User: The target is a bacterial protein-tyrosine-phosphatase.

Target sequence: MSAVVPHRLLFVCTANICRSPMAEELARIYAEERGWLVEVKSAGTHAREGDEAAPNSKKAMAELGGDLSAHRSQAVSSELVAWADRILVMEIRHAQSIRDEFPEADQKIQMLGPFGGIMEIGDPYGSWIFKYRASRNEIQRCVEGLIDRLPPRLR

Starting minibinder: DAERIVREYASDNYEPLWRLYDKVREAGYSSEEASDALKRAFASGSLDLRLDPSDLSTTWRRR

In silico complex, binder last:
Amino acid sequence: MSAVVPHRLLFVCTANICRSPMAEELARIYAEERGWLVEVKSAGTHAREGDEAAPNSKKAMAELGGDLSAHRSQAVSSELVAWADRILVMEIRHAQSIRDEFPEADQKIQMLGPFGGIMEIGDPYGSWIFKYRASRNEIQRCVEGLIDRLPPRLR
Amino acid sequence: DAERIVREYASDNYEPLWRLYDKVREAGYSSEEASDALKRAFASGSLDLRLDPSDLSTTWRRR
Repeated sequence: MSAVVPHRLLFVCTANICRSPMAEELARIYAEERGWLVEVKSAGTHAREGDEAAPNSKKAMAELGGDLSAHRSQAVSSELVAWADRILVMEIRHAQSIRDEFPEADQKIQMLGPFGGIMEIGDPYGSWIFKYRASRNEIQRCVEGLIDRLPPRLR
Repeated sequence: DAERIVREYASDNYEPLWRLYDKVREAGYSSEEASDALKRAFASGSLDLRLDPSDLSTTWRRR
């Protein structure tokens, strides 16, 4: 019998405080619900180290039973790039930034939006909670679309 | 304009996202202008988007 090994997913936005922490938590929840093996992390192309998730991202995720209270921001690094099987970005500019700094990552970079039928996932930063909820809902569709399409990892 | 380049270089075959993006950048447009042009072409219905069934990469073709 072949074993299924986890897919390692790295979600990336700019600051790793609004969008990518929500994507990480939504992926964890959905994979757990489906009984699928994924490992998830998130990072930012221009993140400070150690910042908490945005208050409205925390609130939007708490409404779905998620919890971002332990989230601490981190920058994309060579270690994270090497760890990831797939690097899921919110905007084309995020992909370009990673391609420029980590050219070895090029084959791993995918847009997250197309898994939910859109191209990019916009930044809710600085907006009211309803924009964060809309972003969360978009991300949820995309993350579920991604996980539903992942091939089993067999030997 | 940048959107015209997207429409001009799109083909009847599904091709990777970066082929069209790179064509807009080679024409002298910024990364933001290139991404906006792709977004507008999708919003107008000029491009058909597909995830490649073998590797899930983002591909496009002329609608």

All structures and binding outcomes here are computed, and none has been tested experimentally.

The first variant makes D22Q, S35I, F42M and L56E in the binder. D22 forms a salt bridge with the target's R99, S35 contacts I92, F42 contacts M119, and L56 lies against F115 and R149, with a backbone hydrogen bond to Q110. Is the predicted effect on affinity positive, negative, or null?

Model: Strongly negative, with no reliable complex predicted. Putting a charge beside the target's F115 and removing a salt bridge are plausible causes, but the four mutations cannot be separated.

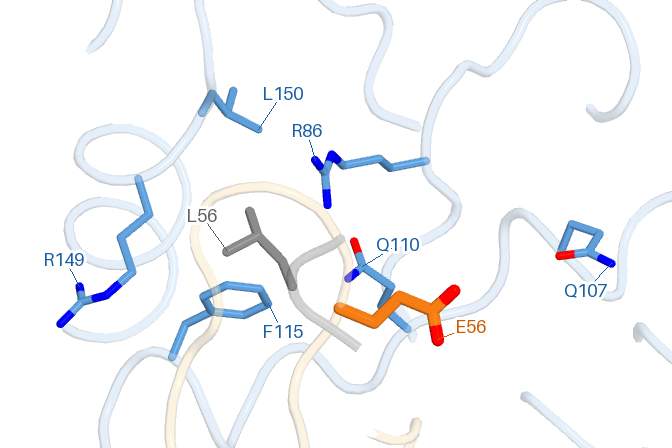
L56E near the target's Q110, F115 and R149, with the old side chain gray, the new one orange and target residues blue. In every panel, a dashed line is a polar contact in that particular model; the description keeps to bonds found in a majority of the models.

User: Next are I5A, K39V and L49I. I5 has no stable contact, K39 touches the target's M119 and pairs with E120, and L49 rests on P114. Might this variant be expected to bind more poorly?

Model: No; predicted binding is similar, so the starting design stays. I49 still meets the target's P114 and V39 touches E120, while the binder's L38 loses M119. The salt bridge appears dispensable.

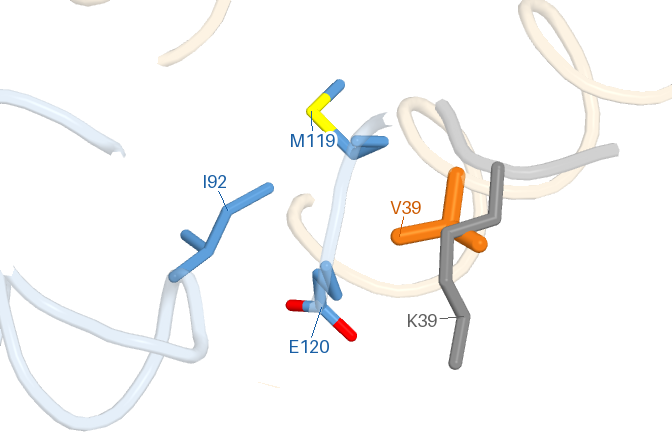
K39V with the target's I92, M119 and E120.

User: On helix 2, W18 lies against the target's I92, A95 and R99. Evaluate W18M: better predicted binder, worse, or equivalent?

Model: Equivalent, and it is not kept. M18 contacts the target's A95 and Q96, and the binder's L17 picks up I92, perhaps compensating for the missing ring.

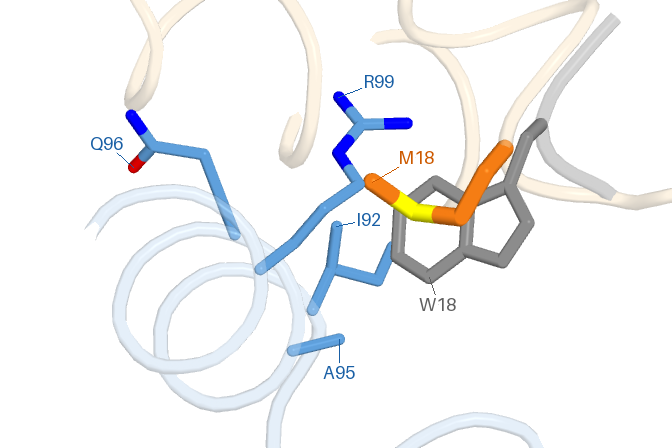
W18M with the target's I92, A95, Q96 and R99.

User: Consider Y21F, F42A, D55E and T58V. Y21 contacts the target's I92 and Q96, F42 meets M119, D55's backbone bonds to R86 and Q110, and T58 touches P114. What is the predicted effect on affinity?

Model: Strongly negative; the binder finds no dependable placement. F42A removes the most nonpolar surface, making it a suspect, though any of the four could contribute.

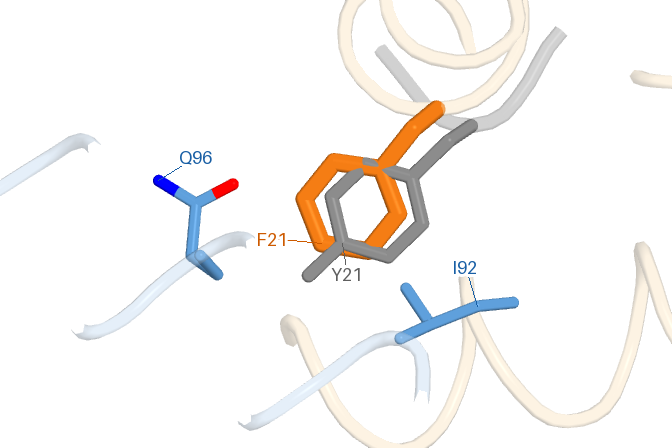
Y21F with the target's I92 and Q96.

User: Now R25E, E32Q, L51I and S57T. R25 grazes the target's Q96, E32 pairs with R93, L51 contacts P114, F115 and R149, and S57 brushes Q110. Is binding expected to be poorer?

Model: No; it is predicted to bind better, and this becomes the best design so far. I51 keeps the target's F115 and R149, T57 still brushes Q110, and E25 and Q32 make no lasting contact. The binder's F42 gains G117 and I118, while L17 moves from M111 to M119. Closer packing on that target loop may outweigh losing the salt bridges to R93 and R99, but no single mutation can be credited.

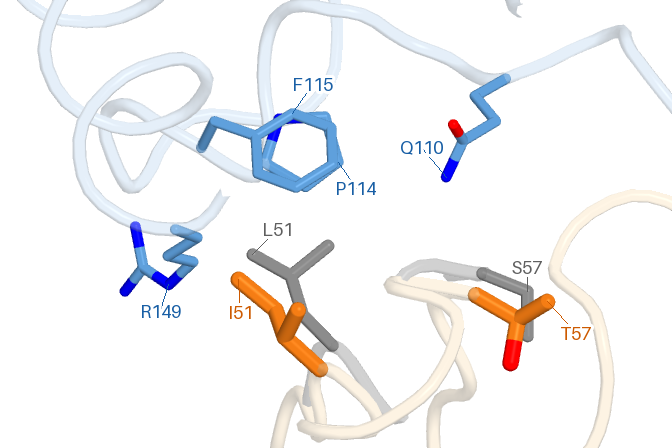
L51I and S57T with the target's Q110, P114, F115 and R149.

User: In that design, L17 and L38 touch the target's M119, Y21 touches I92, and T58 touches P114. How do the predictions rate L17M, Y21N, L38I and T58I?

Model: As a worse binder. M17 adds the target's I92 and M111, I58 adds F115, and I38 keeps M119. However, N21 only skims I92 and Q96, and the binder's F42 loses G117. The lost aromatic packing may matter more than the gains.

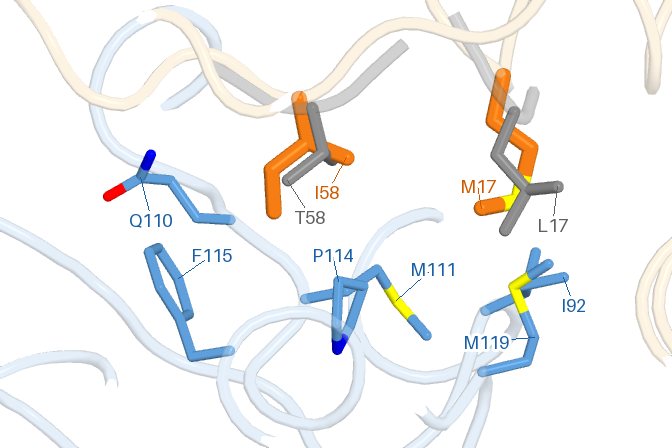
L17M and T58I with the target's I92, M111, P114, F115 and M119.

User: L38, on helix 3, rests against the target's M119. Is the modelled effect of L38D positive, negative, or null?

Model: Strongly negative, leaving no credible complex. Aspartate is costly to shield from water beside a methionine, and it may also destabilize the binder's helix.

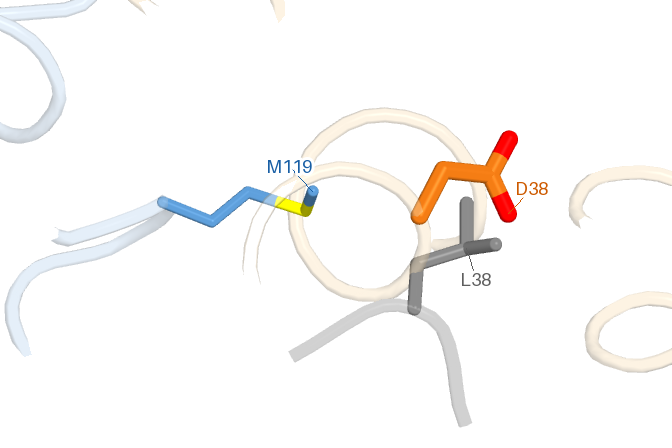
L38D near the target's M119, with the variant laid onto the earlier design's pose.

User: In the best design so far, W18 only grazes the target's R99. Might W18M be expected to weaken binding here?

Model: No; predicted binding improves, and the mutation is carried forward. M18 settles on the target's Q96. The binder's Y21 gains a hydrogen bond to Q96, D22 regains R99 and L17 regains M111, although S35 loses its bond to E120. Tryptophan was making little contact here, unlike in the starting design, and flexible methionine probably lets helix 2 seat better.

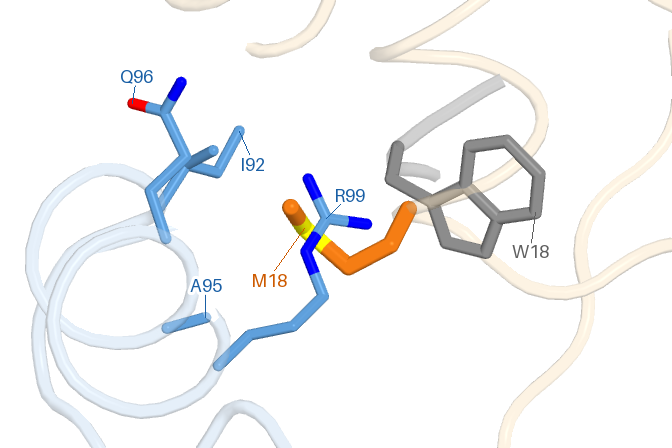
W18M with the target's I92, A95, Q96 and R99.

User: Evaluate R4A, K39E and L56P. R4 has no stable contact and K39 pairs with the target's E120. L56 lies against R86, F115, R149 and L150, its backbone bonded to Q110.

Model: A much worse predicted binder. E39 touches the target's M119 instead of E120. P56 keeps R86 and the Q110 bond and meets K108, but leaves F115, R149 and L150. Vacating that patch probably hurts, and repulsion between E39 and the target's E120 could add to it.

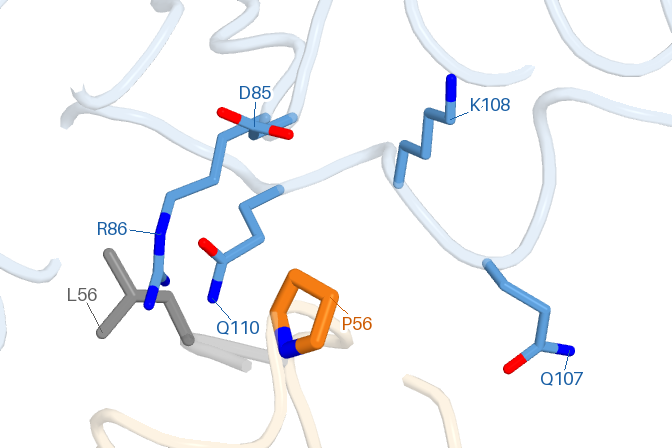
L56P with the target's R86, K108 and Q110, the old binder laid onto the new pose.

User: What effect is predicted for L17P, Y21E and F42L? L17 contacts the target's I92, M111 and M119, Y21 contacts I92 and hydrogen-bonds to Q96, and F42 covers G117, I118 and M119.

Model: A strongly negative one, without a trustworthy pose. Proline could distort helix 2, and two aromatic rings disappear from the interface at once.

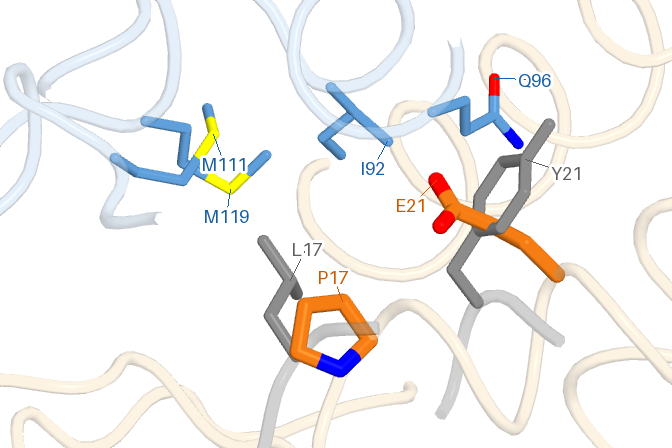
Y21E and L17P with the target's I92, Q96, M111 and M119.

User: Take E25R, S54D, L56P and W60Y. E25 grazes the target's Q96, S54 grazes P151, L56 occupies the F115 patch, and W60 contacts P114 and M119. Is poorer binding expected?

Model: Yes. R25 hydrogen-bonds to the target's Q96 and D54 still skims P151, but P56 holds only Q110 and Y60 has no steady partner. The binder's L17 also loses I92 and M111. New polar contacts apparently fail to repay the lost nonpolar packing.

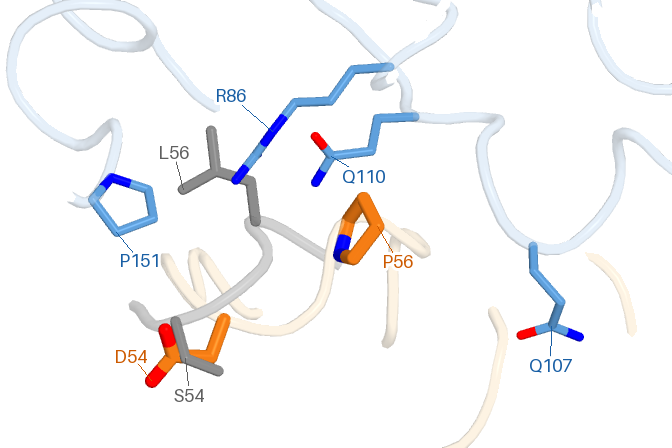
L56P and S54D with the target's R86, Q110 and P151, the old binder laid onto the new pose.

User: I51, on strand 1, sits against the target's F115 and R149. Is I51P predicted to be better, worse, or equivalent?

Model: Much worse. P51 contacts the target's P114 and F115 but loses R149. The backbone bonds from the binder's D55 to R86 and L56 to Q110 vanish, with D52 bonding to Q110 instead. Proline lacks an amide hydrogen and restricts the backbone, so it likely disturbs how the two strands sit.

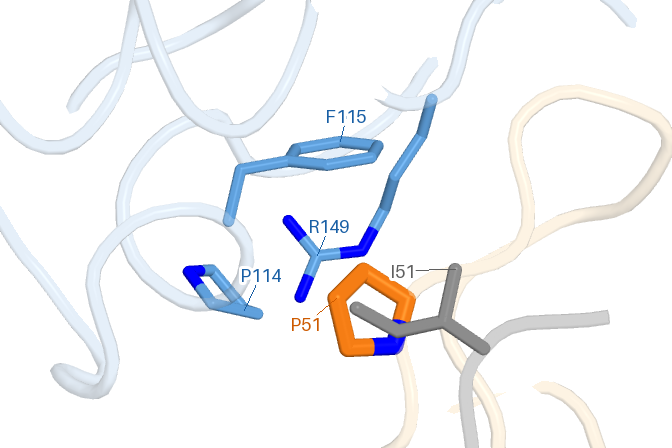
I51P with the target's P114, F115 and R149.

User: Next come F42Y, L49Y and I51E. F42 covers the target's G117 to M119, L49 touches P114, and I51 meets F115 and R149. Positive, negative, or null for predicted affinity?

Model: Strongly negative. Y42 keeps the same partners, Y49 adds a hydrogen bond to the target's P114 backbone, and E51 forms a salt bridge with R149. Yet both E51 and the binder's T58 lose F115, suggesting that covering this ring is worth more than the added polar bonds.

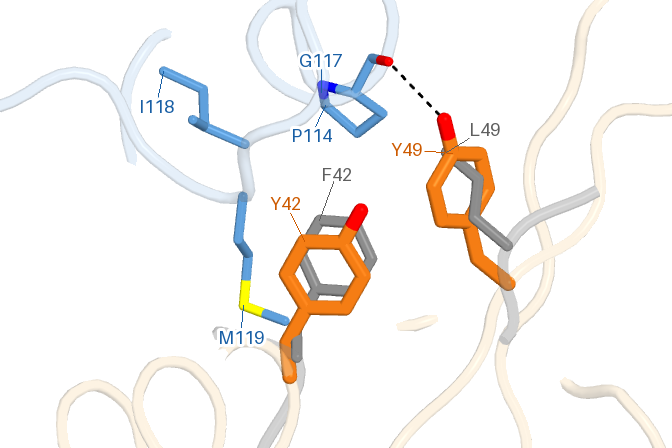
F42Y and L49Y with the target's P114, G117, I118 and M119.

User: Might a variant with E25L, L38W, F42L and W60L be expected to bind more poorly? E25 grazes the target's Q96. The other three all contact M119, with F42 also on G117 and I118, and W60 on P114.

Model: Yes, poorer binding is expected. L25 still grazes the target's Q96, L42 keeps only M119, and W38 and L60 hardly reach that methionine. The replacements are all hydrophobic, so shape seems to matter around this loop too.

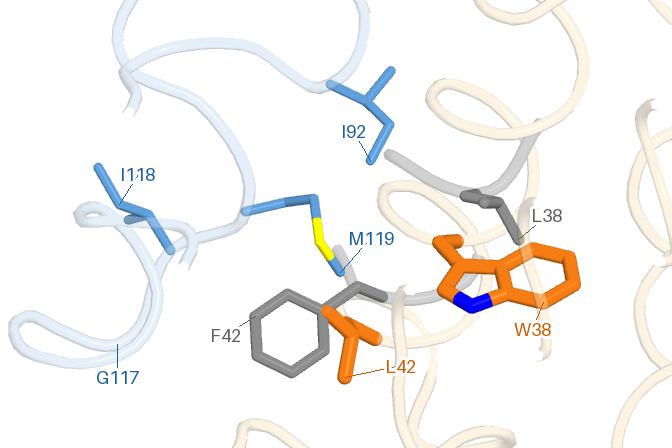
F42L and L38W with the target's G117, I118 and M119.

User: Evaluate S35Y, L56E, T57Y and T58H. S35 brushes the target's I92 and E120, T57 brushes Q110, and L56 and T58 both contact F115.

Model: A far worse predicted binder, with no convincing complex. As in the first variant, glutamate at binder position 56 may suit the nonpolar patch badly, though three bulkier residues could also crowd the interface.

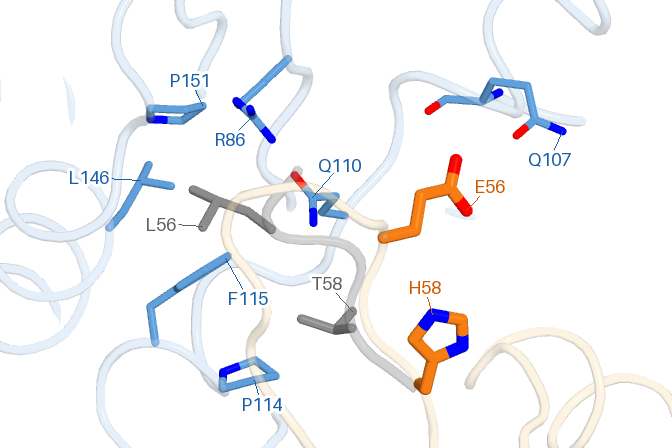
L56E and T58H near the target's R86, Q110, P114 and F115, with the variant laid onto the earlier design's pose.

User: P53, in the loop between the binder's strands, has no stable target contact. What is the predicted effect of P53I?

Model: Negative. I53 just reaches the target's R149 and the binder's M18 gains R99, so contacts do not explain the decline. Proline may help hold the turn in shape.

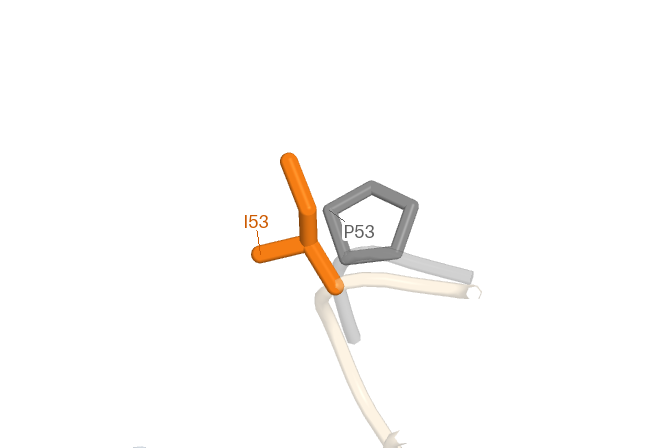
P53I, with no target residue close enough to be drawn.

User: Now E25L, K39A and L56M. E25 grazes the target's Q96, K39 pairs with E120, and L56 contacts R86, F115, R149 and L150. Would you expect poorer binding?

Model: No; it is predicted to bind better, making this the best design so far. M56 keeps those partners and the Q110 backbone bond, and also reaches the target's L146. A39 touches M119, while L25 still grazes Q96. The binder's M18 gains I92 and R99, and F42 gains P114. Methionine's longer reach plausibly helps, though it is not tested alone.

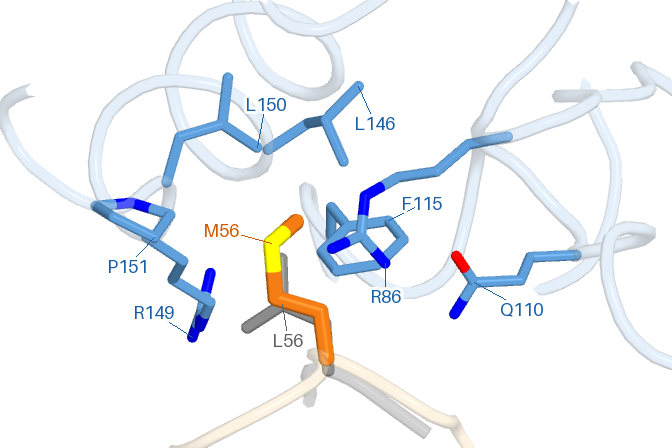
L56M with the target's R86, Q110, F115, L146, R149 and L150.

User: How do the predictions rate L17V, M18Y, S35L and L38Y? L17 contacts the target's I92, M111 and M119, and M18 contacts I92, A95, Q96 and R99. S35 skims I92 and E120, and L38 skims I92 and M119.

Model: Much worse, with no reliable placement. Valine shortens a well-connected side chain, while the other three add bulk near the target's I92, possibly overcrowding it.

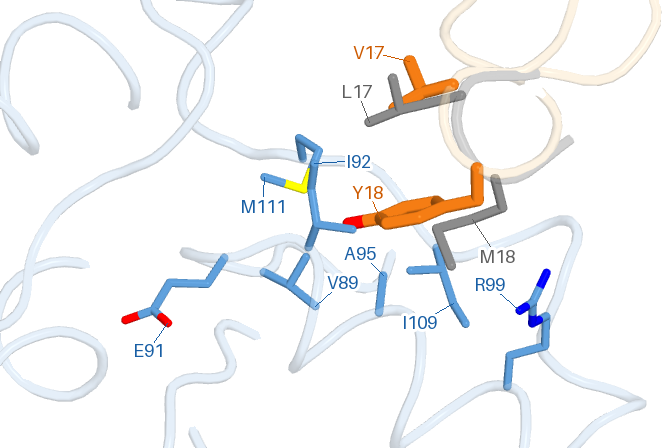
M18Y and L17V near the target's I92, A95, R99 and M111, with the variant laid onto the earlier design's pose.

User: Consider Y9F, I51P and D52K. Only I51 has steady contacts, with the target's F115 and R149. Is the predicted effect positive, negative, or null?

Model: Strongly negative, and no dependable complex emerges. I51P is the likeliest cause, since it was damaging alone.

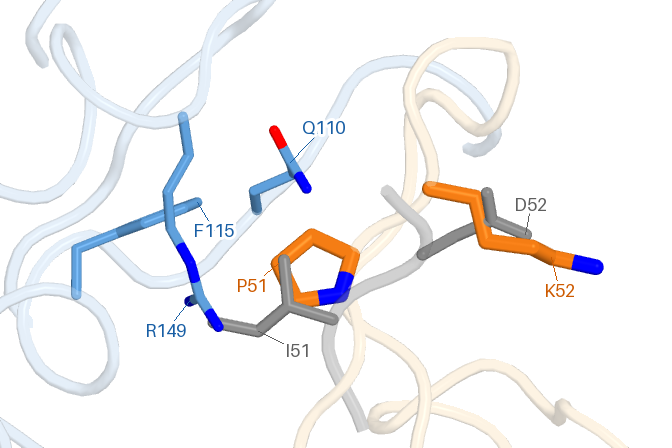
I51P and D52K with the target's Q110, F115 and R149.

User: Which design is best overall, and what does this target want?

Model: The best carries W18M, R25L, E32Q, K39A, L51I, L56M and S57T. It has a confidently modelled interface and is predicted to bind far better than the start.

Final sequence: DAERIVREYASDNYEPLMRLYDKVLEAGYSSQEASDALARAFASGSLDLRIDPSDMTTTWRRR

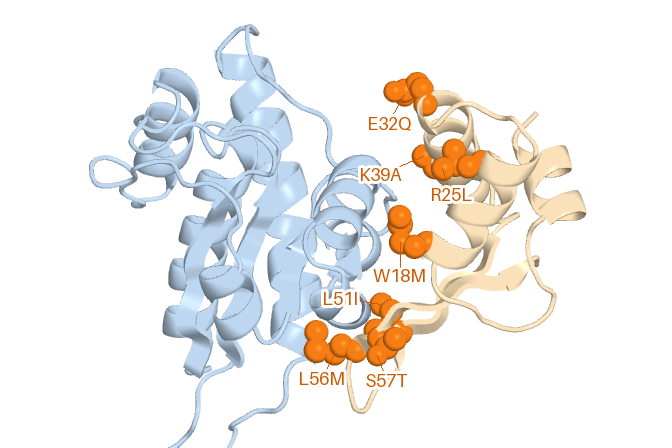
The whole final complex, with the target pale blue, the binder pale orange and side chains that differ from the start as orange spheres.

The predictions favor nonpolar packing in three areas. Against the target's I92 to R99 helix, they favor leucine at binder position 17, flexible methionine at 18 and tyrosine at 21, with D22 pairing with R99. Around the target's P114 and G117 to M119, they favor aromatic F42 and W60, supported by L49. At the target's F115, L146, R149 and L150, they favor aliphatic I51 and long, uncharged M56, with T58 alongside and backbone bonds to R86 and Q110.

The salt bridges to the target's R93 and E120 appear expendable. The predictions argue against aspartate at binder position 38, proline at 51 and replacing P53 with isoleucine. Less certainly, because these mutations came in groups, they disfavor glutamate at 51 or 56, proline at 56, and smaller side chains at 21, 42 and 60.